The starting design is a 90-residue minibinder against the sulfur carrier protein ThiS from Legionella sp. km772.

Target sequence: MEGEFSVVITINGETKPLENKYLSDALVAWGYSMNLPMAIAVNYAVVPHSAYATWELKPNDIIEILMPMQGG

Starting design: SNEEVFEIVKQNFKYKVKEVLKELGVDEKDINKIANRVLDKMLKIVEKELKKGVYDDDEAFKKAVILFIQYLRNPELLRELIKEVLKELQ

Predicted structure:
Amino acid sequence: MEGEFSVVITINGETKPLENKYLSDALVAWGYSMNLPMAIAVNYAVVPHSAYATWELKPNDIIEILMPMQGG
Amino acid sequence: SNEEVFEIVKQNFKYKVKEVLKELGVDEKDINKIANRVLDKMLKIVEKELKKGVYDDDEAFKKAVILFIQYLRNPELLRELIKEVLKELQ
Repeated sequence: MEGEFSVVITINGETKPLENKYLSDALVAWGYSMNLPMAIAVNYAVVPHSAYATWELKPNDIIEILMPMQGG
Repeated sequence: SNEEVFEIVKQNFKYKVKEVLKELGVDEKDINKIANRVLDKMLKIVEKELKKGVYDDDEAFKKAVILFIQYLRNPELLRELIKEVLKELQ
């Protein structure tokens, strides 16, 4: 049984395929603007904006993304 | 900065609370006030949890953020908190 095909991550509770190596590339692919402040945590560790471009995503990462609300 | 992140977290929390209040039929004129009251109660919950351990400032910040996210992501937890506040206002 080769169970290696499901390389996934969890984003805000939703499982998605892991298709990007770096957090910043994944954020763009998911439609987030890199120029807006965001609150991002990976595996219960807050990720500063300065680290997005070099943060490597790993299988089964749990990612929480919060954006500024309207009017921000 | 941790302050900017925490403000984003609190704003997201209040937004979600307001959505639930609207679903519950709360009058639009009362939603803002009640949402602020719910946020205050959530902040007290965070404070209580932080007193259960010994955390440096960064750890306390991270724990606070994660607690807020838990409520944002669990509709049952959030609705229970909101209902407690509504009950107090009766």

Binder helix 1 lies across target residues Pro37 to Ala39 and Leu66 to Met69. Helix 3 covers target Tyr44, Val46, Glu64 and Leu66, and its Arg73 forms a salt bridge with Glu64. All structures and outcomes described here are computed predictions, not measurements.

## Mutant 1

I8A+L72I raises predicted binding. Binder Ile8 touches target Pro37 to Ala39 and Leu66 to Pro68, whereas alanine reaches only the two prolines. Binder Val5 gains contact with target Met38, and position 72 stays on target Leu66. The smaller residue at 8 may let helix 1 sit better, although neither substitution is tested alone. Both are carried forward.

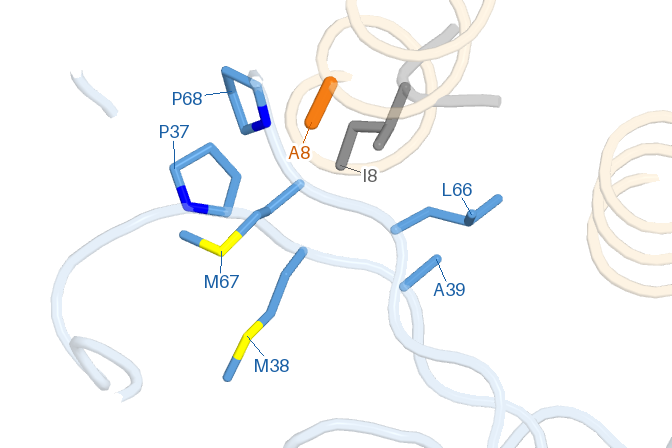
I8A beside target Pro37 to Ala39 and Leu66 to Pro68, with the old side chain gray, the new one orange and target residues blue. Dashes in these pictures mark polar contacts in a single prediction; only those that persist from model to model count as bonds in the text.

## Mutant 2

In the A8F mutant, the binder's predicted hold is far weaker. Alanine fits against target Pro37 and Pro68, but phenylalanine leaves no reliable binding mode, probably because its ring lacks room. Ala8 stays.

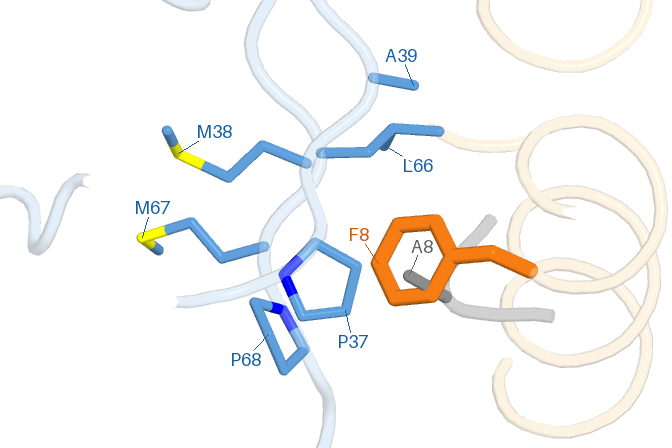
A8F beside target Pro37 to Ala39 and Leu66 to Pro68.

## Mutant 3

F61M yields a binder expected to grip far less firmly than the best design so far. Binder Phe61 only grazes target Val46, so contacts do not explain why the mutant cannot be placed with confidence. The ring may support the binder's own fold, and it is retained.

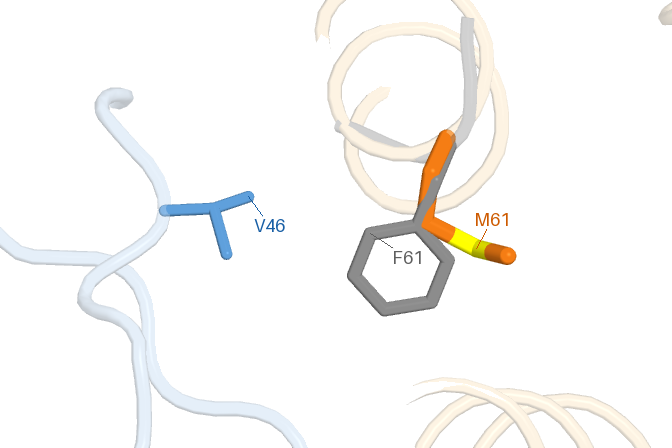
F61M laid onto the earlier pose, near target Val46.

## Mutant 4

With N12K, predicted binding falls sharply. Binder Asn12 lies against target Leu66 and Met69 and hydrogen-bonds to the Met67 backbone. Lysine gives no dependable complex, suggesting that a long, charged chain cannot replace the short amide. Asparagine is kept.

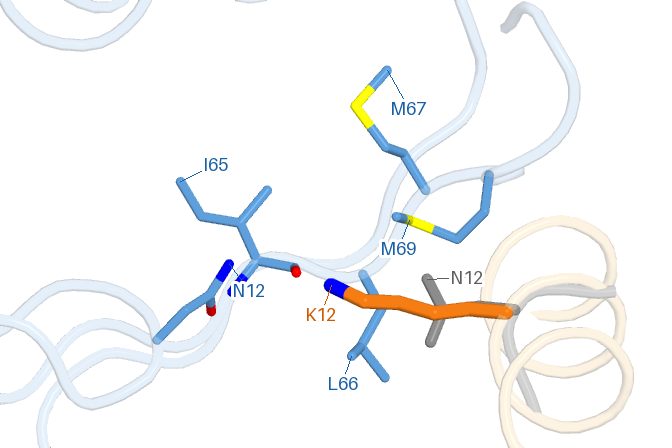
Binder N12K laid onto the earlier pose, near target Leu66, Met67 and Met69.

## Mutant 5

In the Q11S mutant, the modelled hold is stronger. Binder Gln11 has no lasting target contact, whereas serine hydrogen-bonds to the backbone of target Met69. Its short side chain plausibly presents a hydroxyl at the right distance with little flexibility to lose. Ser11 is carried forward.

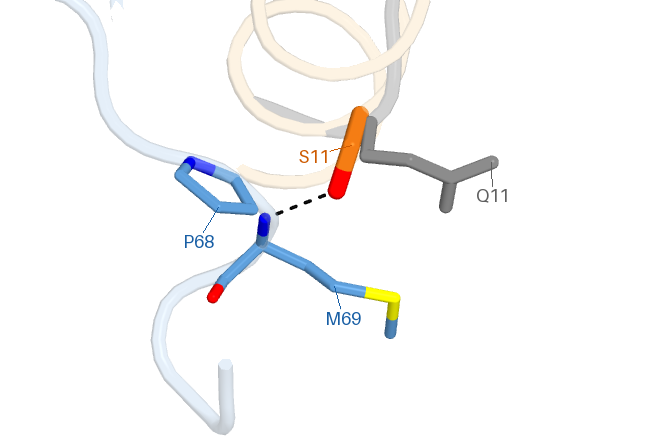
Q11S beside target Pro68 and Met69.

## Mutant 6

K62R+V65A yields a far looser predicted grip and is discarded. Binder Lys62 and Val65 both rest on target Val46, and the mutant's placement is uncertain. Alanine may remove useful hydrophobic cover, but arginine could also be responsible.

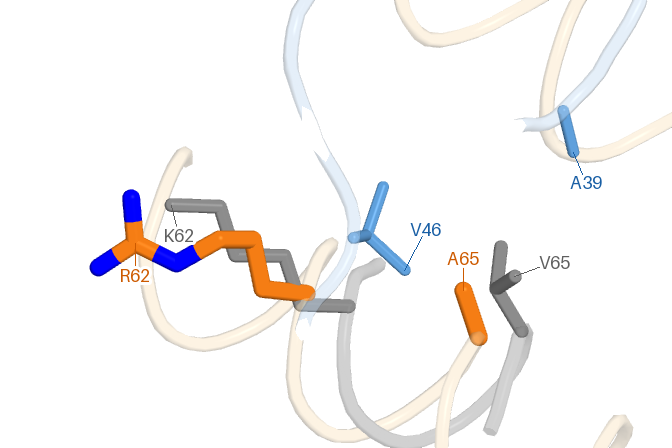
K62R+V65A beside target Ala39 and Val46.

## Mutant 7

V5Y lowers predicted binding greatly. Binder Val5 sits against target Met38 and Ala39, while tyrosine gives no credible docked arrangement. The much larger side chain probably crowds this end of helix 1, and valine stays.

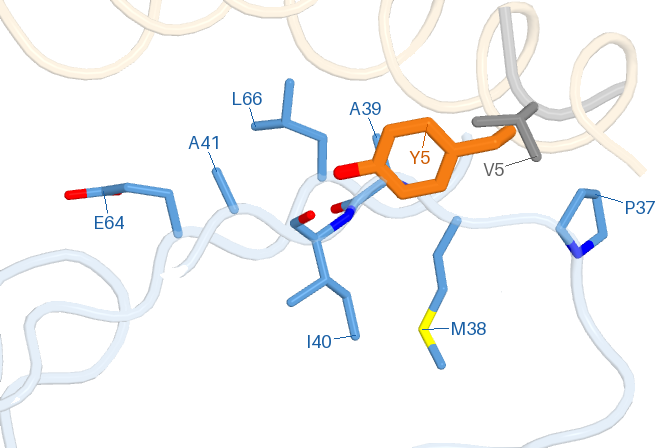
V5Y laid onto the earlier pose, near target Pro37 to Ala41, Glu64 and Leu66.

## Mutant 8

In the A8K mutant, the computed hold is much weaker. Binder Ala8 touches target Pro68, and with lysine the complex is poorly defined. As with phenylalanine, size is a likely problem, here compounded by a charge in nonpolar surroundings. Alanine is retained.

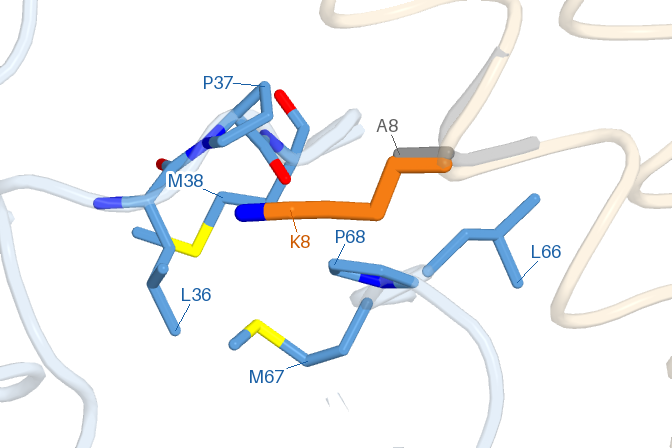
A8K laid onto the earlier pose, near target Leu36 to Met38 and Leu66 to Pro68.

## Mutant 9

Y15N+K62F yields a binder predicted to grip far less firmly, and it is dropped. Beforehand, binder Tyr15 brushes target Gln70 and Lys62 leans on target Val46; afterwards, no placement is trustworthy. The effects of removing one ring and adding another cannot be separated.

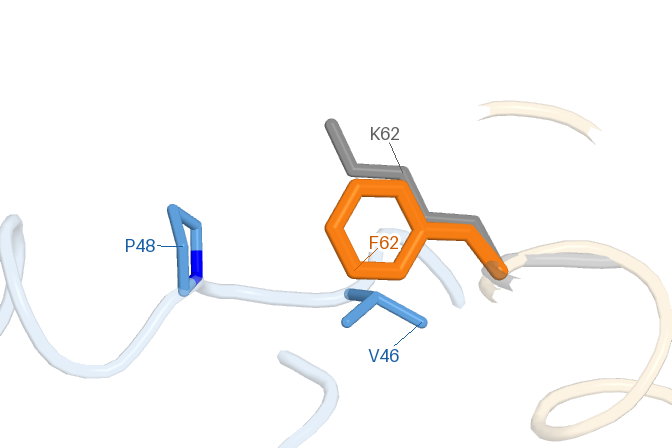
K62F laid onto the earlier pose, near target Val46 and Pro48.

## Mutant 10

With N12H+I66W, expected binding drops steeply. Binder Asn12 bonds to the target Met67 backbone, and binder Ile66 covers target Tyr44 and Val46. Either new ring could disturb this close fit, which would account for the lack of a clear binding mode. Neither is kept.

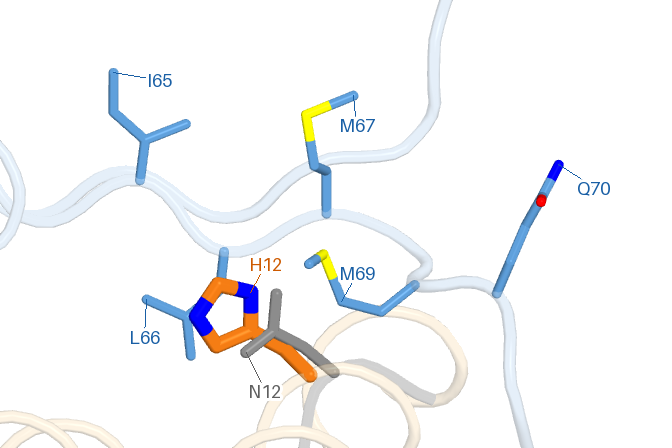
Binder N12H beside target Ile65 to Met67, Met69 and Gln70.

## Mutant 11

In the V65L+I66L mutant, the predicted hold is far weaker. Both original residues meet target Val46, with Ile66 also on target Tyr44, but the leucine pair does not dock convincingly. Since hydrophobic character is preserved, shape or size seems to matter at one or both positions. The β-branched residues stay.

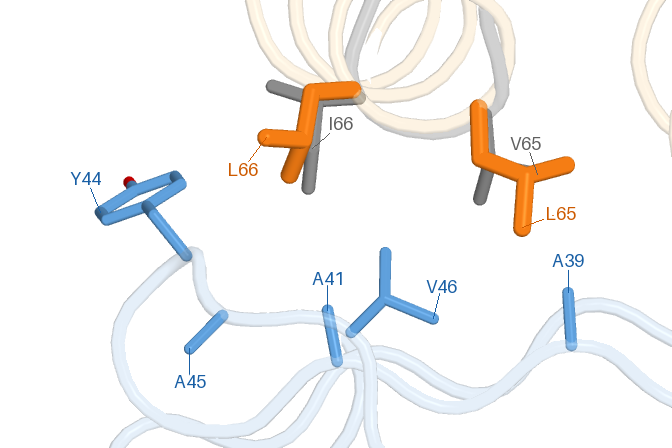
V65L+I66L beside target Ala39, Ala41 and Tyr44 to Val46.

## Mutant 12

K14R+Q90N yields a binder predicted to grip far more firmly than the best design so far. Binder Lys14 makes no persistent contact, whereas arginine lies against the target's last residue, Gly72, and hydrogen-bonds to its backbone. Binder Ala8 also regains contact with target Pro37.

Position 90, in a binder loop, has no stable target contact before or after. Arginine, with its long reach and several hydrogen-bond donors, is therefore the likelier contributor, though it is not tested alone. Both substitutions are carried forward.

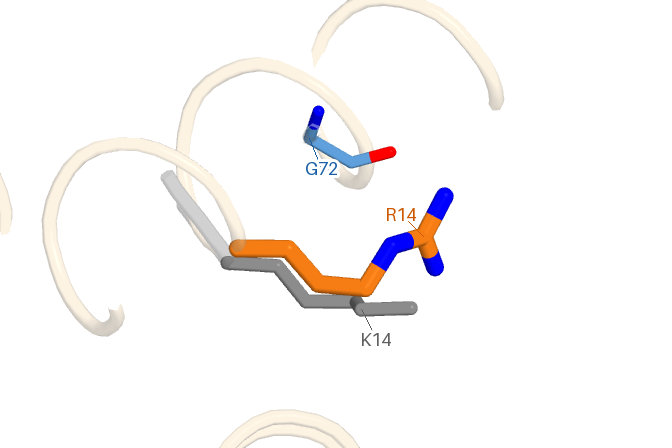
K14R beside target Gly72.

## Mutant 13

N12F+K62W cuts predicted binding severely, leaving no reliable complex, and is discarded. Phenylalanine cannot reproduce the side-chain hydrogen bond from binder Asn12 to target Met67, and tryptophan may be too bulky where Lys62 meets target Val46. Either could explain the loss.

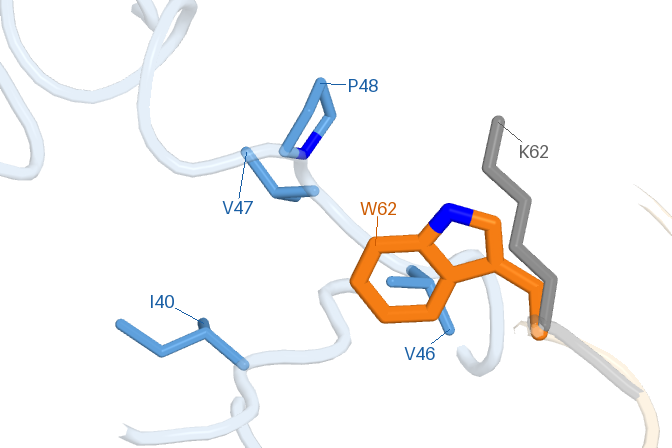
K62W laid onto the earlier pose, near target Ile40 and Val46 to Pro48.

## Mutant 14

In the S11T+R14Y mutant, the modelled hold is much weaker. Binder Ser11 touches target Pro68 and bonds to the Met69 backbone, while binder Arg14 holds target Gly72. The mutant's position is unresolved, perhaps because threonine's extra methyl intrudes or tyrosine cannot mimic arginine. Both originals remain.

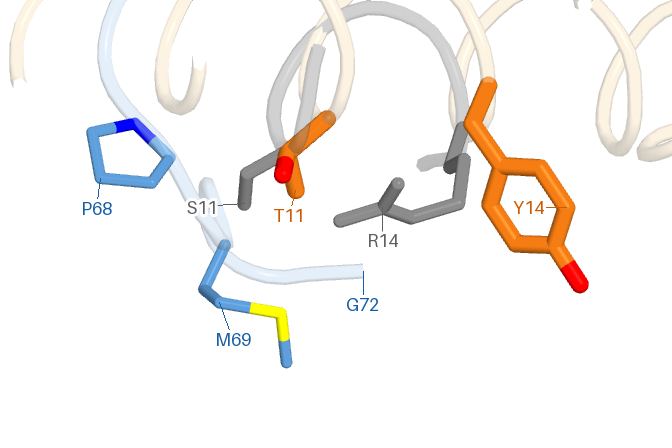
S11T+R14Y beside target Pro68, Met69 and Gly72.

## Mutant 15

P75E yields a binder expected to grip about as firmly as the best design so far. Neither proline nor glutamate at this helix 4 position engages the target steadily, which fits the neutral result. The substitution is not adopted.

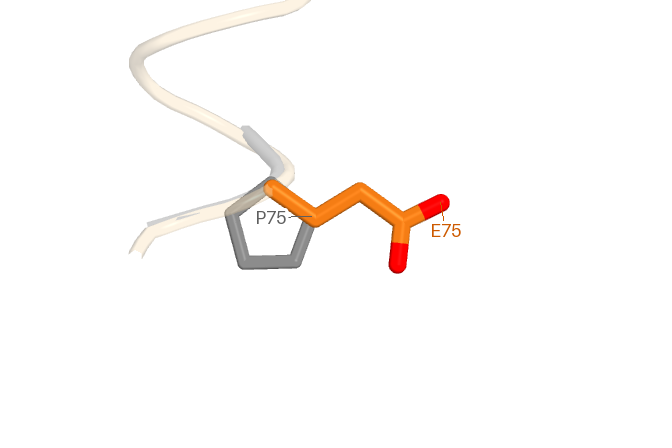
P75E, with no target residue close enough to be drawn.

## Mutant 16

With Y15F+R73A, computed binding falls sharply. Binder Phe15 keeps tyrosine's contact with target Met69. Ala73, however, loses arginine's salt bridge to target Glu64 and its hydrogen bond to the target's own Asn12, and only skims target Tyr44 and Glu64. These lost polar links are the likelier cause, although removal of the tyrosine hydroxyl may contribute. The pair is dropped.

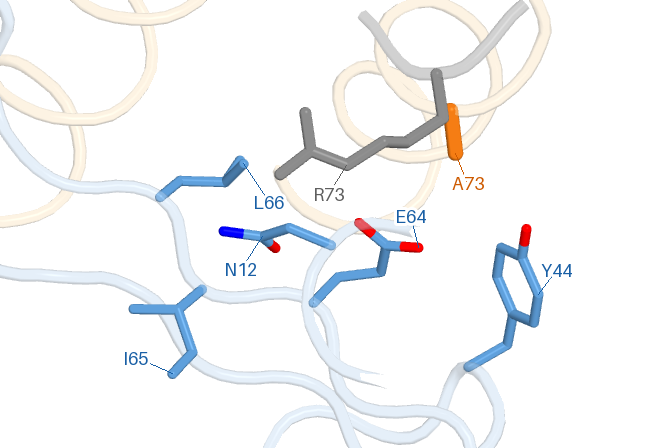
R73A beside target Asn12, Tyr44 and Glu64 to Leu66.

## Mutant 17

In the R14H+I69L mutant, the predicted hold is far weaker. Binder Leu69 meets target Tyr44, Glu64 and Leu66, as isoleucine does, but the shorter His14 loses target Gly72. Binder Ala8 and Ser11 also lose contact with target Pro37 and Pro68, respectively, and binder Lys18 loses its hydrogen bond to the target Gly71 backbone. Helix 1 appears to loosen without arginine, though leucine may share the responsibility. Neither substitution is kept.

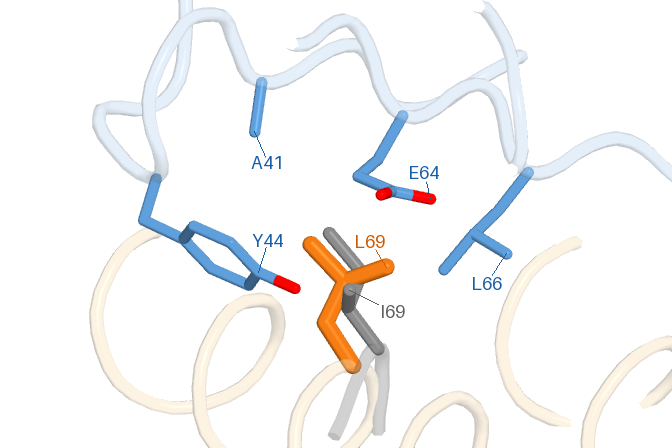
I69L beside target Ala41, Tyr44, Glu64 and Leu66.

## Mutant 18

N12Q+V65L yields a far looser predicted grip and is not adopted. Each substitution adds one carbon, where binder Asn12 bonds to target Met67 and where binder Val65 meets target Val46. No convincing complex results, which suggests tight spacing at one or both sites.

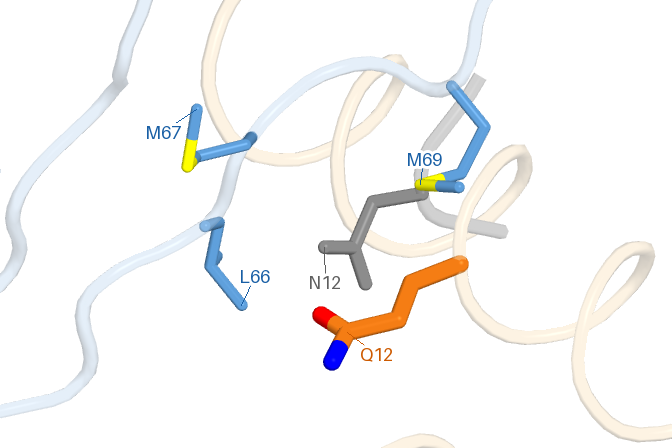
Binder N12Q beside target Leu66, Met67 and Met69.

## Final design

The best design overall is mutant 12, which carries I8A+Q11S+K14R+L72I+Q90N. It is predicted to bind far better than the starting design, with a confidently modelled interface.

Final sequence: SNEEVFEAVKSNFRYKVKEVLKELGVDEKDINKIANRVLDKMLKIVEKELKKGVYDDDEAFKKAVILFIQYIRNPELLRELIKEVLKELN

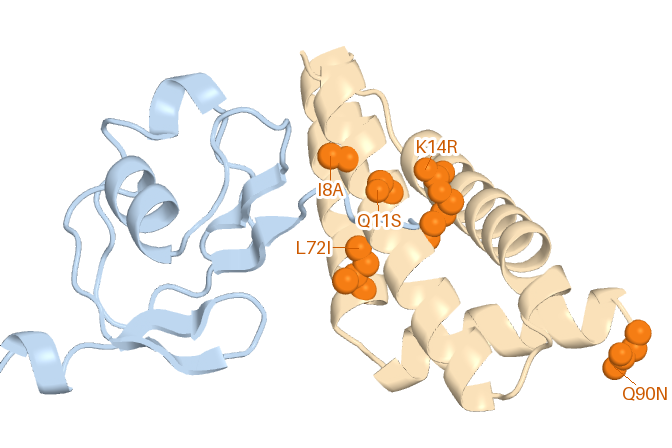
The final complex, with the target pale blue, the binder pale orange and side chains that differ from the start as orange spheres.

## What the predictions favor

On binder helix 1, the predictions favor compact nonpolar residues, Val5 and Ala8, against target Pro37 to Ala39. They also favor hydrogen bonds to the backbone of the target's tail: binder Asn12 to Met67, Ser11 to Met69, Lys18 to Gly71 and Arg14 to Gly72.

On helix 3, they favor the β-branched Val65, Ile66 and Ile69 over the target patch formed by Tyr44, Val46 and Leu66. Binder Lys62 borders target Val46, and Arg73 pairs with target Glu64. The evidence for these five positions comes only from double mutants.

Substitutions to avoid are tyrosine at 5, phenylalanine or lysine at 8, and methionine in place of Phe61. Every mutant that replaces binder Asn12, Arg14, Lys62 or Val65 is also predicted to bind far worse, so even conservative changes there warrant caution.